Biochemist: Which surface of the target, a STAS domain-containing protein, does this antibody Fv cover?

The target is: MNASRPVVTLDGDTLSVSGVIDPLTVVSVRQEGEKWIRASKTDLQVDLSAMGTAHSVVLSLLLCWHRLAVARSQALRFTGVSERLNSLAALSGLDRHLPGFSFQSSPENLHQS

The starting Fv, numbered sequentially along each chain, is: VH: QVQLQESGPGLVKPSETLSLTCTVSGFSVTGAPLHWVRQAPGKGLEWLGVIYGGGQPHYNTPFTSRLTISVDTSKNQFSLKLSSVTAADTAVYYCARQGKGPRVHWGQGTLVTVSS VL: EIVLTQSPDFQSVTPKEKVTITCRASQSVNTNLHWYQQKPDQSPKLLIKHGSTLMSGIPSRFSGSGSGTDFTLTINSLEAEDAATYYCQQTFSEPWTFGQGTKLEIK

This is the structural model for those sequences.
């Protein structure tokens, strides 16, 4: 079994990520997703529920996709965001910038937002 | 086109190992997370565990010492082994595949009875 | 472990009426909450994914809403074929858990 080859596919308006993304694979996965985003004319849901164990490097990839979509006046919404991935995003302050991540990690944050 | 089919013995003796296989067709067994879920007669659904495309299994806490989930890519199958079974393990066992996008597919389920 | 509590446990409903089933999570599950329908002797069938995404082939009378801890499944005009047991499931934090189920019957 080749566990190191993650896949990004588009089905309807849903961009799906599967497999394990790590420092060795993150660039190719980012490029595949950008290809789909550039080819699409619609807002997309990005379904992360089929990913294996999350690495923090995934956050940089998601941010790149988000910024590309914004530059194209295109919305991405992330679904299937696991507790682990959300916690990694919160540690970097990215949870409030990626649509579909939970920002509500404390009462003080709720008052400030 | 995606299909899952559970197979294995319907009767298992107490203290022995329950062994089930799920045959996946329509996609590679490594292409999506694969789950085992069970349902005791007249009861609700209980998640047993998942195996991700990288081969990493994660188990529900009560089963960590007894449960093994593994994959066989050559046969496009994944399996469940539950050791040291008792009557409490009598249930319908389902395999389920999280598809790409919004799809989730379930097998038909197979009843396994644990009885002397 | 995240506990999902459904309400009600059981409801007898007249056809064409609106039905609301709730699922409350013991802690936030973001939008990783899904609804299943299960008829006797059948495997569960996914109705709603990620809180509100209606699955292909599911009648539009079904809808889902909510995020965080409070989720609702709505059947806007109940049909006889909707008599079943309904389960919510969270996939935010392992172990993934199901609600206890809500049984709907037709009056």
């Amino acid at each position: 079994m080749n566990a190191s080859r993650p896949v990004v596919t588009l089905d309807g308006d849903t961009l799906s990520v599967s497999g394990v993304i790590d420092p060795l694979t993150v660039v190719s996965v980012r490029q595949e997703g950008e290809k789909w985003i550039r080819a699409s004319k619609t807002d997309l849901q990005v379904d992360l529920s089929a990913m294996g164990t999350a690495h923090s490097v995934v956050l940089s990839l998601l941010l790149c996709w988000h910024r590309l979509a914004v530059a194209r006046s295109q919305a991405l919404r992330f679904t299937g965001v696991s507790e682990r991935l959300n916690s990694l995003a919160a540690l970097s302050g990215l949870d409030r910038h990626l649509p579909g991540f939970s920002f509500q990690s404390s009462p003080e944050n709720l008052h400030q937002s | 086109q995606v299909q899952l089919q559970e197979s294995g013995p319907g009767l298992v003796k107490p203290s022995e190992t329950l062994s089930l296989t799920c045959t996946v067709s329509g996609f590679s067994v490594t292409g999506a997370p694969l789950h085992w879920v069970r349902q005791a007669p007249g009861k609700g659904l209980e998640w047993l565990g998942v195996i991700y495309g990288g081969g990493q299994p994660h188990y529900n806490t009560p089963f960590t010492s007894r449960l093994t989930i593994s994959v066989d890519t050559s046969k496009n199958q994944f399996s469940l082994k539950l050791s040291s079974v008792t009557a409490a393990d009598t249930a319908v066992y389902y395999c389920a595949r999280q598809g790409k996008g919004p799809r989730v597919h379930w097998g038909q389920g197979t009843l396994v009875t644990v009885s002397s | 472990e995240i506990v999902l509590t459904q309400s009600p446990d059981f409801q007898s409903v007249t056809p064409k009426e609106k039905v609301t089933i709730t699922c409350r999570a013991s802690q936030s599950v973001n939008t990783n909450l899904h609804w299943y329908q299960q008829k006797p002797d059948q495997s569960p069938k996914l109705l709603i994914k990620h809180g509100s995404t209606l699955m292909s082939g599911i009648p539009s009378r079904f809808s889902g809403s909510g995020s965080g801890t409070d989720f609702t499944l709505t059947i806007n005009s109940l049909e006889a074929e909707d008599a079943a047991t309904y389960y919510c499931q969270q996939t935010f934090s392992e172990p993934w858990t199901f609600g206890q189920g809500t049984k709907l019957e037709i009056k």

Structural biologist: It covers strands, adjoining loops and part of a helix. The heavy chain lies over target S49 to G52, and the light chain over target T79 to E83. All the structures and effects I describe are computed, by predicting each complex and scoring its interface, rather than measured.

Biochemist: What does heavy-chain G53T/Q98L do?

Structural biologist: Predicted affinity decreases sharply. In the start, heavy-chain G53 in CDR-H2 grazes target A3, and Q98 in CDR-H3 hydrogen-bonds to target S49. Leucine's side chain cannot make that bond, but the candidate has no reliable pose, and neither edit is isolated.

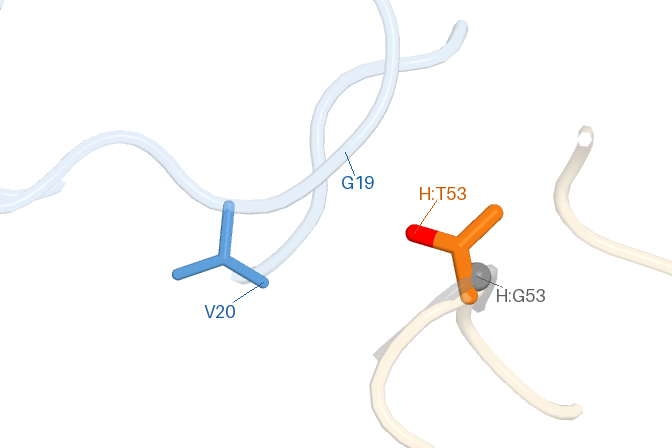
Heavy-chain G53T is overlaid on the earlier pose, with the old residue gray, the new one orange, and target G19 and V20 blue. In every panel, a dashed line is a polar contact in that particular model; the text goes by what most predictions agree on, which may be fewer bonds.

Biochemist: And heavy-chain G54N/R103T with light-chain N32S?

Structural biologist: It is far inferior by the score, with no dependable placement. Originally, heavy-chain G54 skims target A3 and V20, while heavy-chain R103 has no consistent partner. Light-chain N32 in CDR-L1 rests against target G80 and hydrogen-bonds to the V81 backbone, which serine may be too short to reach.

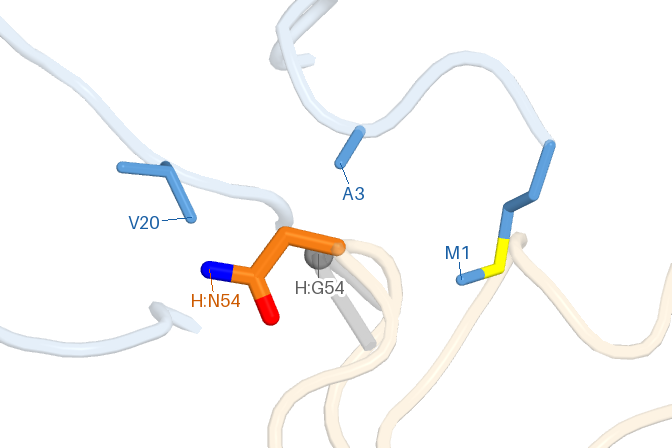
Heavy-chain G54N is overlaid on the earlier pose near target M1, A3 and V20.

Biochemist: What about light-chain S93K?

Structural biologist: Predicted affinity is essentially unchanged. This CDR-L3 position still lies against target E83, exchanging a hydrogen bond for a salt bridge, apparently an even trade. The start remains the current lead.

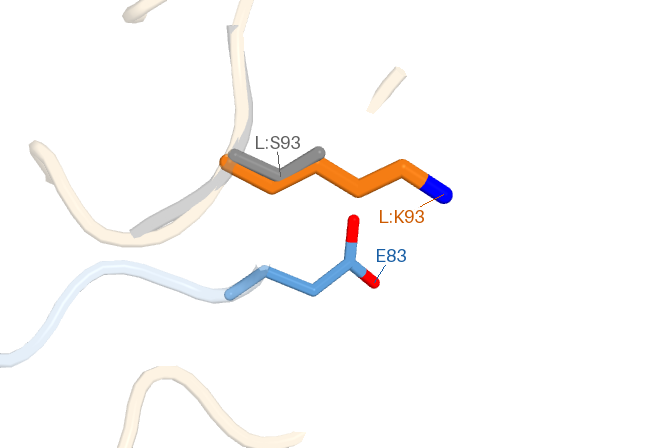
Light-chain S93K appears beside target E83.

Biochemist: How does heavy-chain G53D/H58D/G99E fare?

Structural biologist: Predicted affinity decreases. Heavy-chain G53 and H58 only brush target A3 and T53 respectively, and heavy-chain G99 makes no lasting contact. The added negative charges may be costly to bury, but the new pose is uncertain.

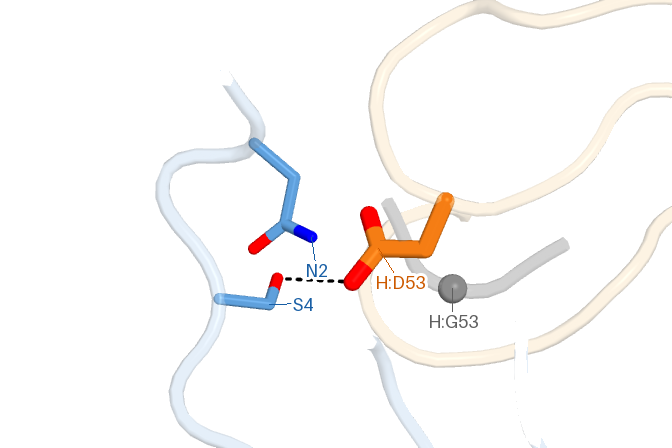
Heavy-chain G53D is shown with target N2 and S4.

Biochemist: And heavy-chain K100N with light-chain N30T/S93H?

Structural biologist: That candidate is far inferior by the score and cannot be placed reliably. Heavy-chain K100 merely skirts target T9, D11 and S16. Light-chain N30 and S93 hydrogen-bond to the target's G100 backbone and E83 respectively, so disturbing those bonds could contribute.

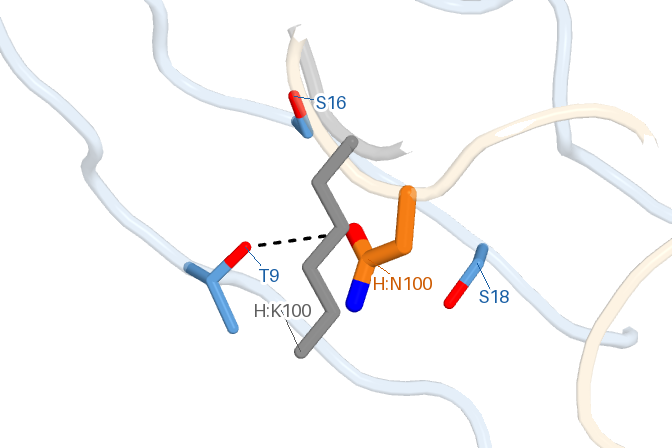
Heavy-chain K100N appears with target T9, S16 and S18.

Biochemist: What happens with light-chain F92T?

Structural biologist: Predicted affinity decreases steeply. The CDR-L3 phenylalanine lies against target S82 and E83, with a backbone-to-backbone hydrogen bond to E83. Threonine gives no trustworthy pose, and probably covers too little surface to replace the ring.

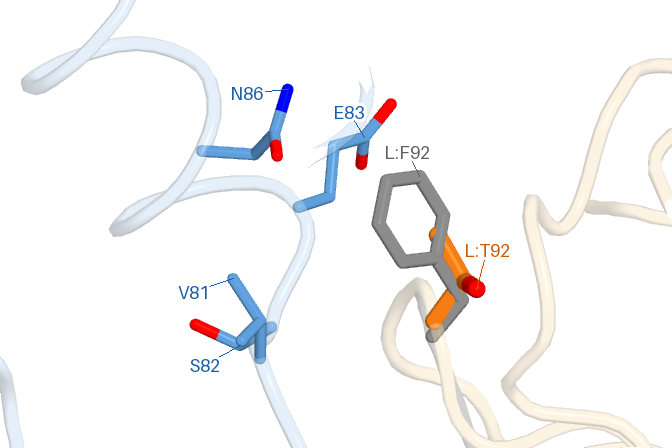
Light-chain F92T is overlaid on the earlier pose beside target V81, S82, E83 and N86.

Biochemist: And light-chain F92Y?

Structural biologist: Predicted affinity increases, making this the current lead. Tyrosine preserves the packing and backbone bond while adding a hydrogen bond to target Q104. A ring with a hydroxyl seems to suit this polar patch.

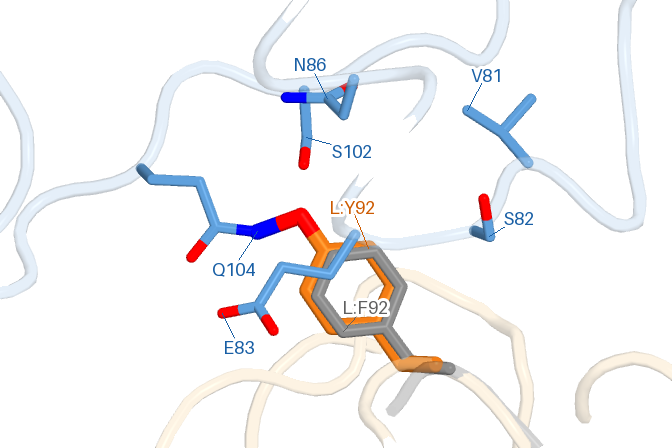
Light-chain F92Y is shown with target S82, E83 and Q104 among its neighbours.

Biochemist: What does heavy-chain Q98L do to that lead?

Structural biologist: It makes it far inferior by the score. The glutamine only grazes target S49 here, and the leucine candidate has no clear placement, so contacts do not explain the loss.

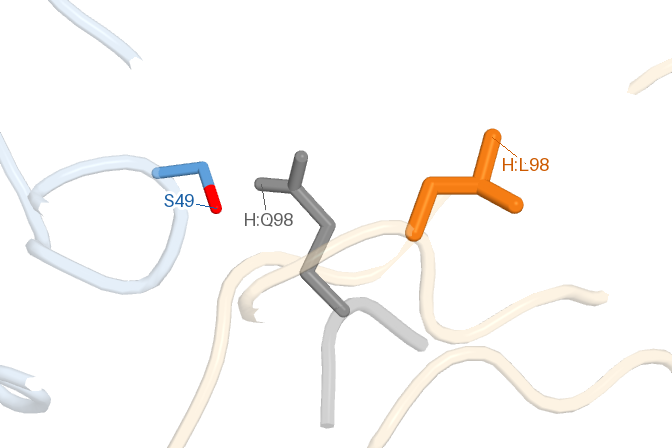
Heavy-chain Q98L is overlaid on the earlier pose near target S49.

Biochemist: How about heavy-chain G31Q?

Structural biologist: Predicted affinity holds level, so the edit is dropped. In CDR-H1, glycine skims target S4, S18 and G19, and glutamine likewise only brushes target A3 and G19.

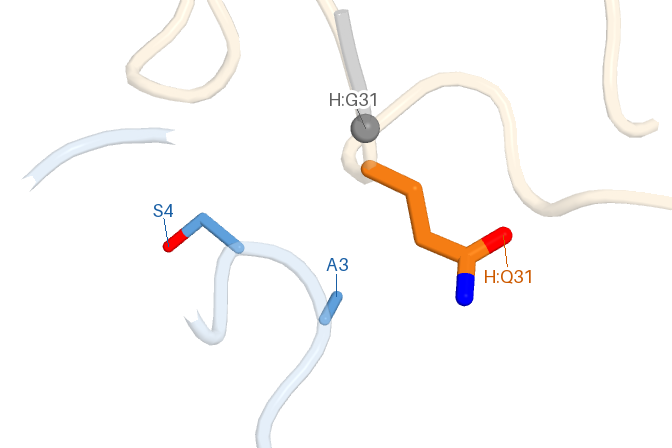
Heavy-chain G31Q appears beside target A3 and S4.

Biochemist: And light-chain N32M?

Structural biologist: Predicted affinity decreases greatly, and the pose is unresolved. Methionine lacks the amide that lets asparagine bond to the target's V81 backbone beside G80, a plausible reason.

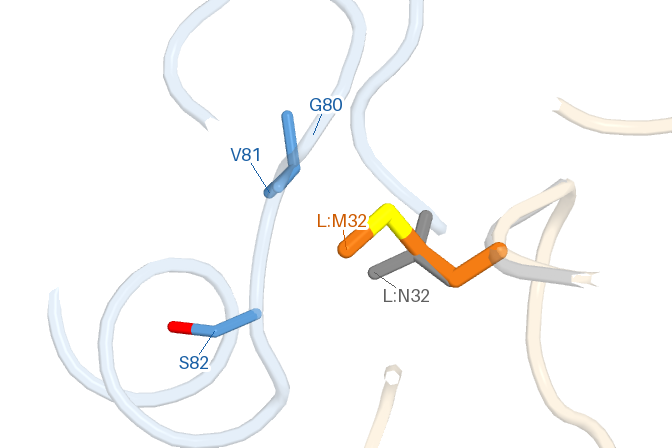
Light-chain N32M is shown with target G80, V81 and S82.

Biochemist: What about heavy-chain K100P?

Structural biologist: It is far superior by the score and becomes the current lead. Lysine has no stable partner here, and proline just grazes target S18. Elsewhere, heavy-chain P102 gains packing against target D11, while light-chain H50 meets target D47 and hydrogen-bonds to T79. Proline restricts the backbone, so it may hold CDR-H3 in a favorable shape.

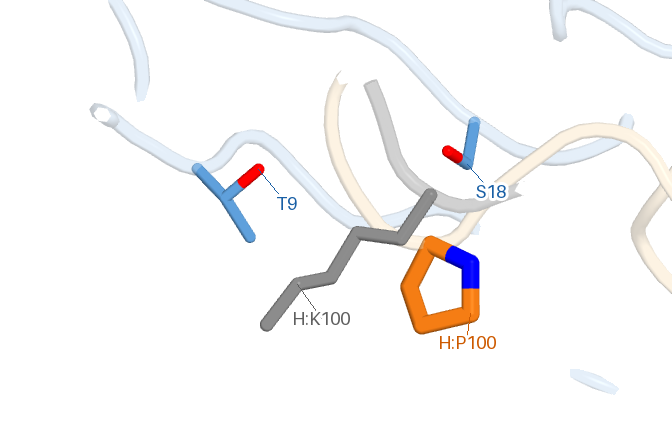
Heavy-chain K100P appears with target T9 and S18.

Biochemist: With that proline present, what does heavy-chain Q98L do?

Structural biologist: Predicted affinity decreases sharply. Glutamine hydrogen-bonds to the target's S49 backbone and rests against A50, whereas leucine keeps neither contact. The pose moves, and light-chain hydrogen bonds to target Q45, S49 and T79 disappear.

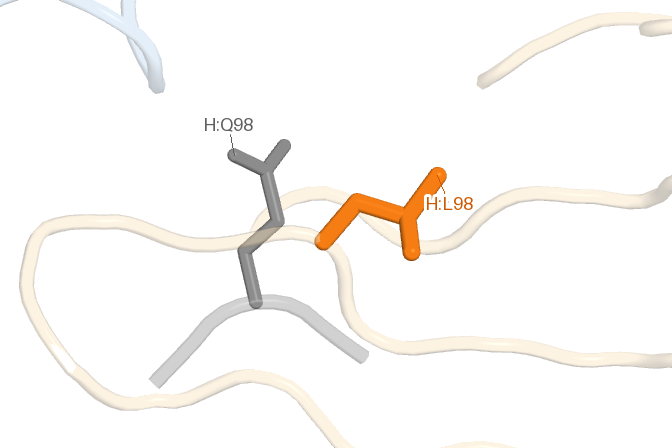
Heavy-chain Q98L is shown with the old binder overlaid on the new pose.

Biochemist: And heavy-chain Y52F/G53I/P102F?

Structural biologist: Predicted affinity increases, and all three edits enter the current lead. Heavy-chain F52 covers target A50, M51 and G52, where the previous lead's tyrosine meets only G52. Heavy-chain I53 lies against target S18 and G19, replacing glycine's faint touch on V20. Heavy-chain F102 gives up proline's packing against target D11 and skims D47 and S49.

The binder repositions, gaining a salt bridge from heavy-chain R103 to target D11 and losing one from light-chain K49 to target D47. Broader nonpolar packing may help, but no edit earns separate credit.

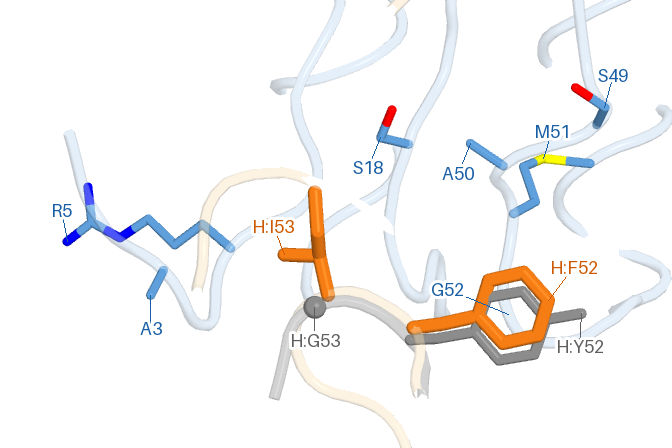
Heavy-chain Y52F/G53I is shown near target S18, A50, M51 and G52, with the old binder overlaid on the new pose.

Biochemist: What about heavy-chain F52Y/Q98L with light-chain G51A?

Structural biologist: It is inferior by the score. Tyrosine loses phenylalanine's packing across target A50 to G52, and leucine only brushes target S49 and A50, without glutamine's hydrogen bonds to S49. Light-chain position 51 has no regular contact either way.

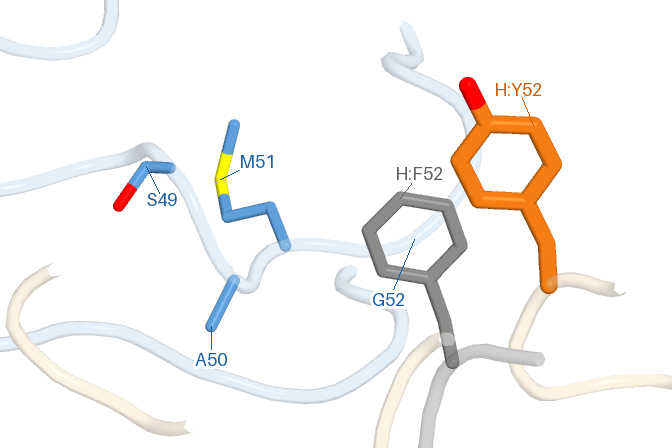
Heavy-chain F52Y appears with target S49, A50, M51 and G52.

Biochemist: And light-chain G51A alone?

Structural biologist: Predicted affinity stays about the same, so the current lead stands. Neither residue at this CDR-L2 position engages the target, suggesting that the preceding loss comes from the heavy-chain edits.

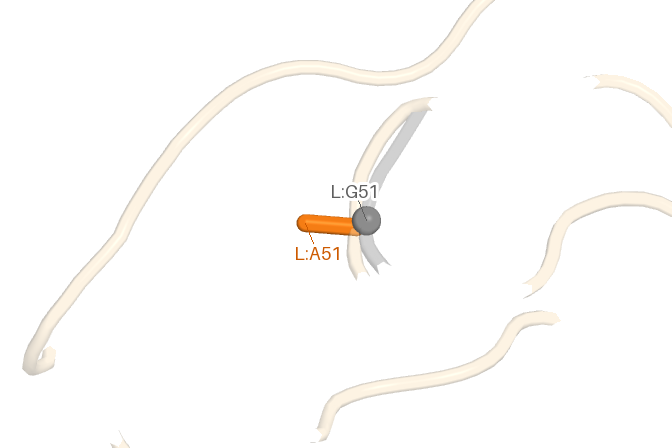
Light-chain G51A is shown with no target residue close enough to draw.

Biochemist: How does heavy-chain P57I/Q98L fare?

Structural biologist: It is superior by the score and becomes the current lead. Leucine now nestles against target S49 and A50 in place of glutamine's hydrogen bonds. Heavy-chain position 57 has no persistent contact before or after, but neighbouring Q56 gains packing against target V20 and hydrogen bonds to T53. Removing proline may let CDR-H2 settle differently, though the two edits' effects cannot be separated.

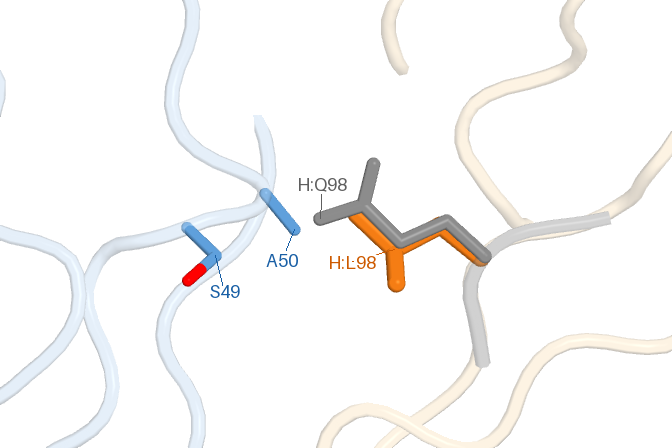
Heavy-chain Q98L appears beside target S49 and A50.

Biochemist: What does light-chain N32Y do?

Structural biologist: Predicted affinity decreases greatly, with no credible pose. The ring is probably too bulky for the spot where asparagine meets target G80 and the V81 backbone.

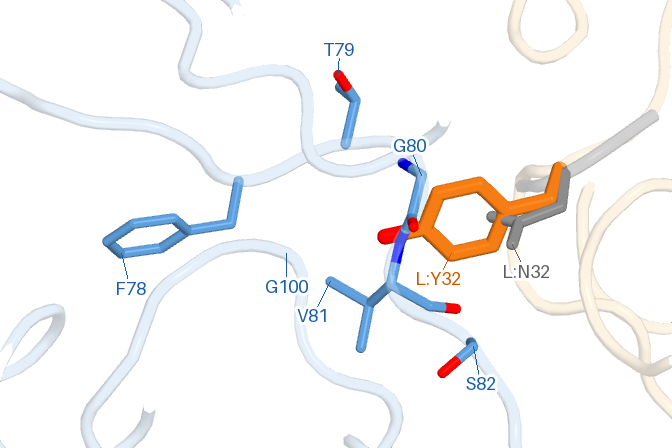
Light-chain N32Y is overlaid on the earlier pose near target F78 to S82 and G100.

Biochemist: Which candidate ranks highest overall?

Structural biologist: The one carrying heavy-chain Y52F/G53I/P57I/Q98L/K100P/P102F and light-chain F92Y. It is far superior to the start by the score, and its interface is confidently predicted.

Its sequence is: VH: QVQLQESGPGLVKPSETLSLTCTVSGFSVTGAPLHWVRQAPGKGLEWLGVIFIGGQIHYNTPFTSRLTISVDTSKNQFSLKLSSVTAADTAVYYCARLGPGFRVHWGQGTLVTVSS VL: EIVLTQSPDFQSVTPKEKVTITCRASQSVNTNLHWYQQKPDQSPKLLIKHGSTLMSGIPSRFSGSGSGTDFTLTINSLEAEDAATYYCQQTYSEPWTFGQGTKLEIK

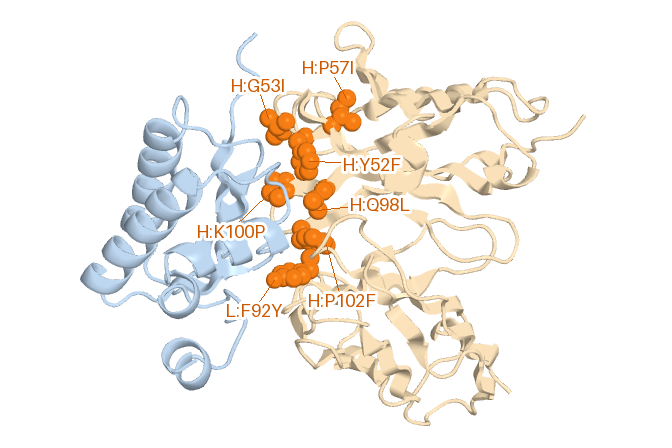
The whole complex shows the target in pale blue and the binder in pale orange, with side chains that differ from the start as orange spheres.

Biochemist: So what does this target want from a binder?

Structural biologist: Along target G80 to N86, the predictions favor a compact amide at light-chain 32 and an aromatic ring, preferably tyrosine, at light-chain 92. Either serine or lysine at light-chain 93 can partner target E83.

Across target S49 to T53, they favor nonpolar packing from heavy-chain P33 and F52, flanked by hydrogen bonds from heavy-chain Q56 and H58. In CDR-H3 they favor proline at 100, with heavy-chain G101 bonding to target S16 and heavy-chain R103 pairing with target D11.

They disfavor threonine at light-chain 92, methionine or tyrosine at light-chain 32, and combined acidic edits at heavy-chain 53, 58 and 99. Heavy-chain 98 depends on context: leucine is part of a gain only alongside heavy-chain P57I, and otherwise the predictions favor the candidates that keep glutamine.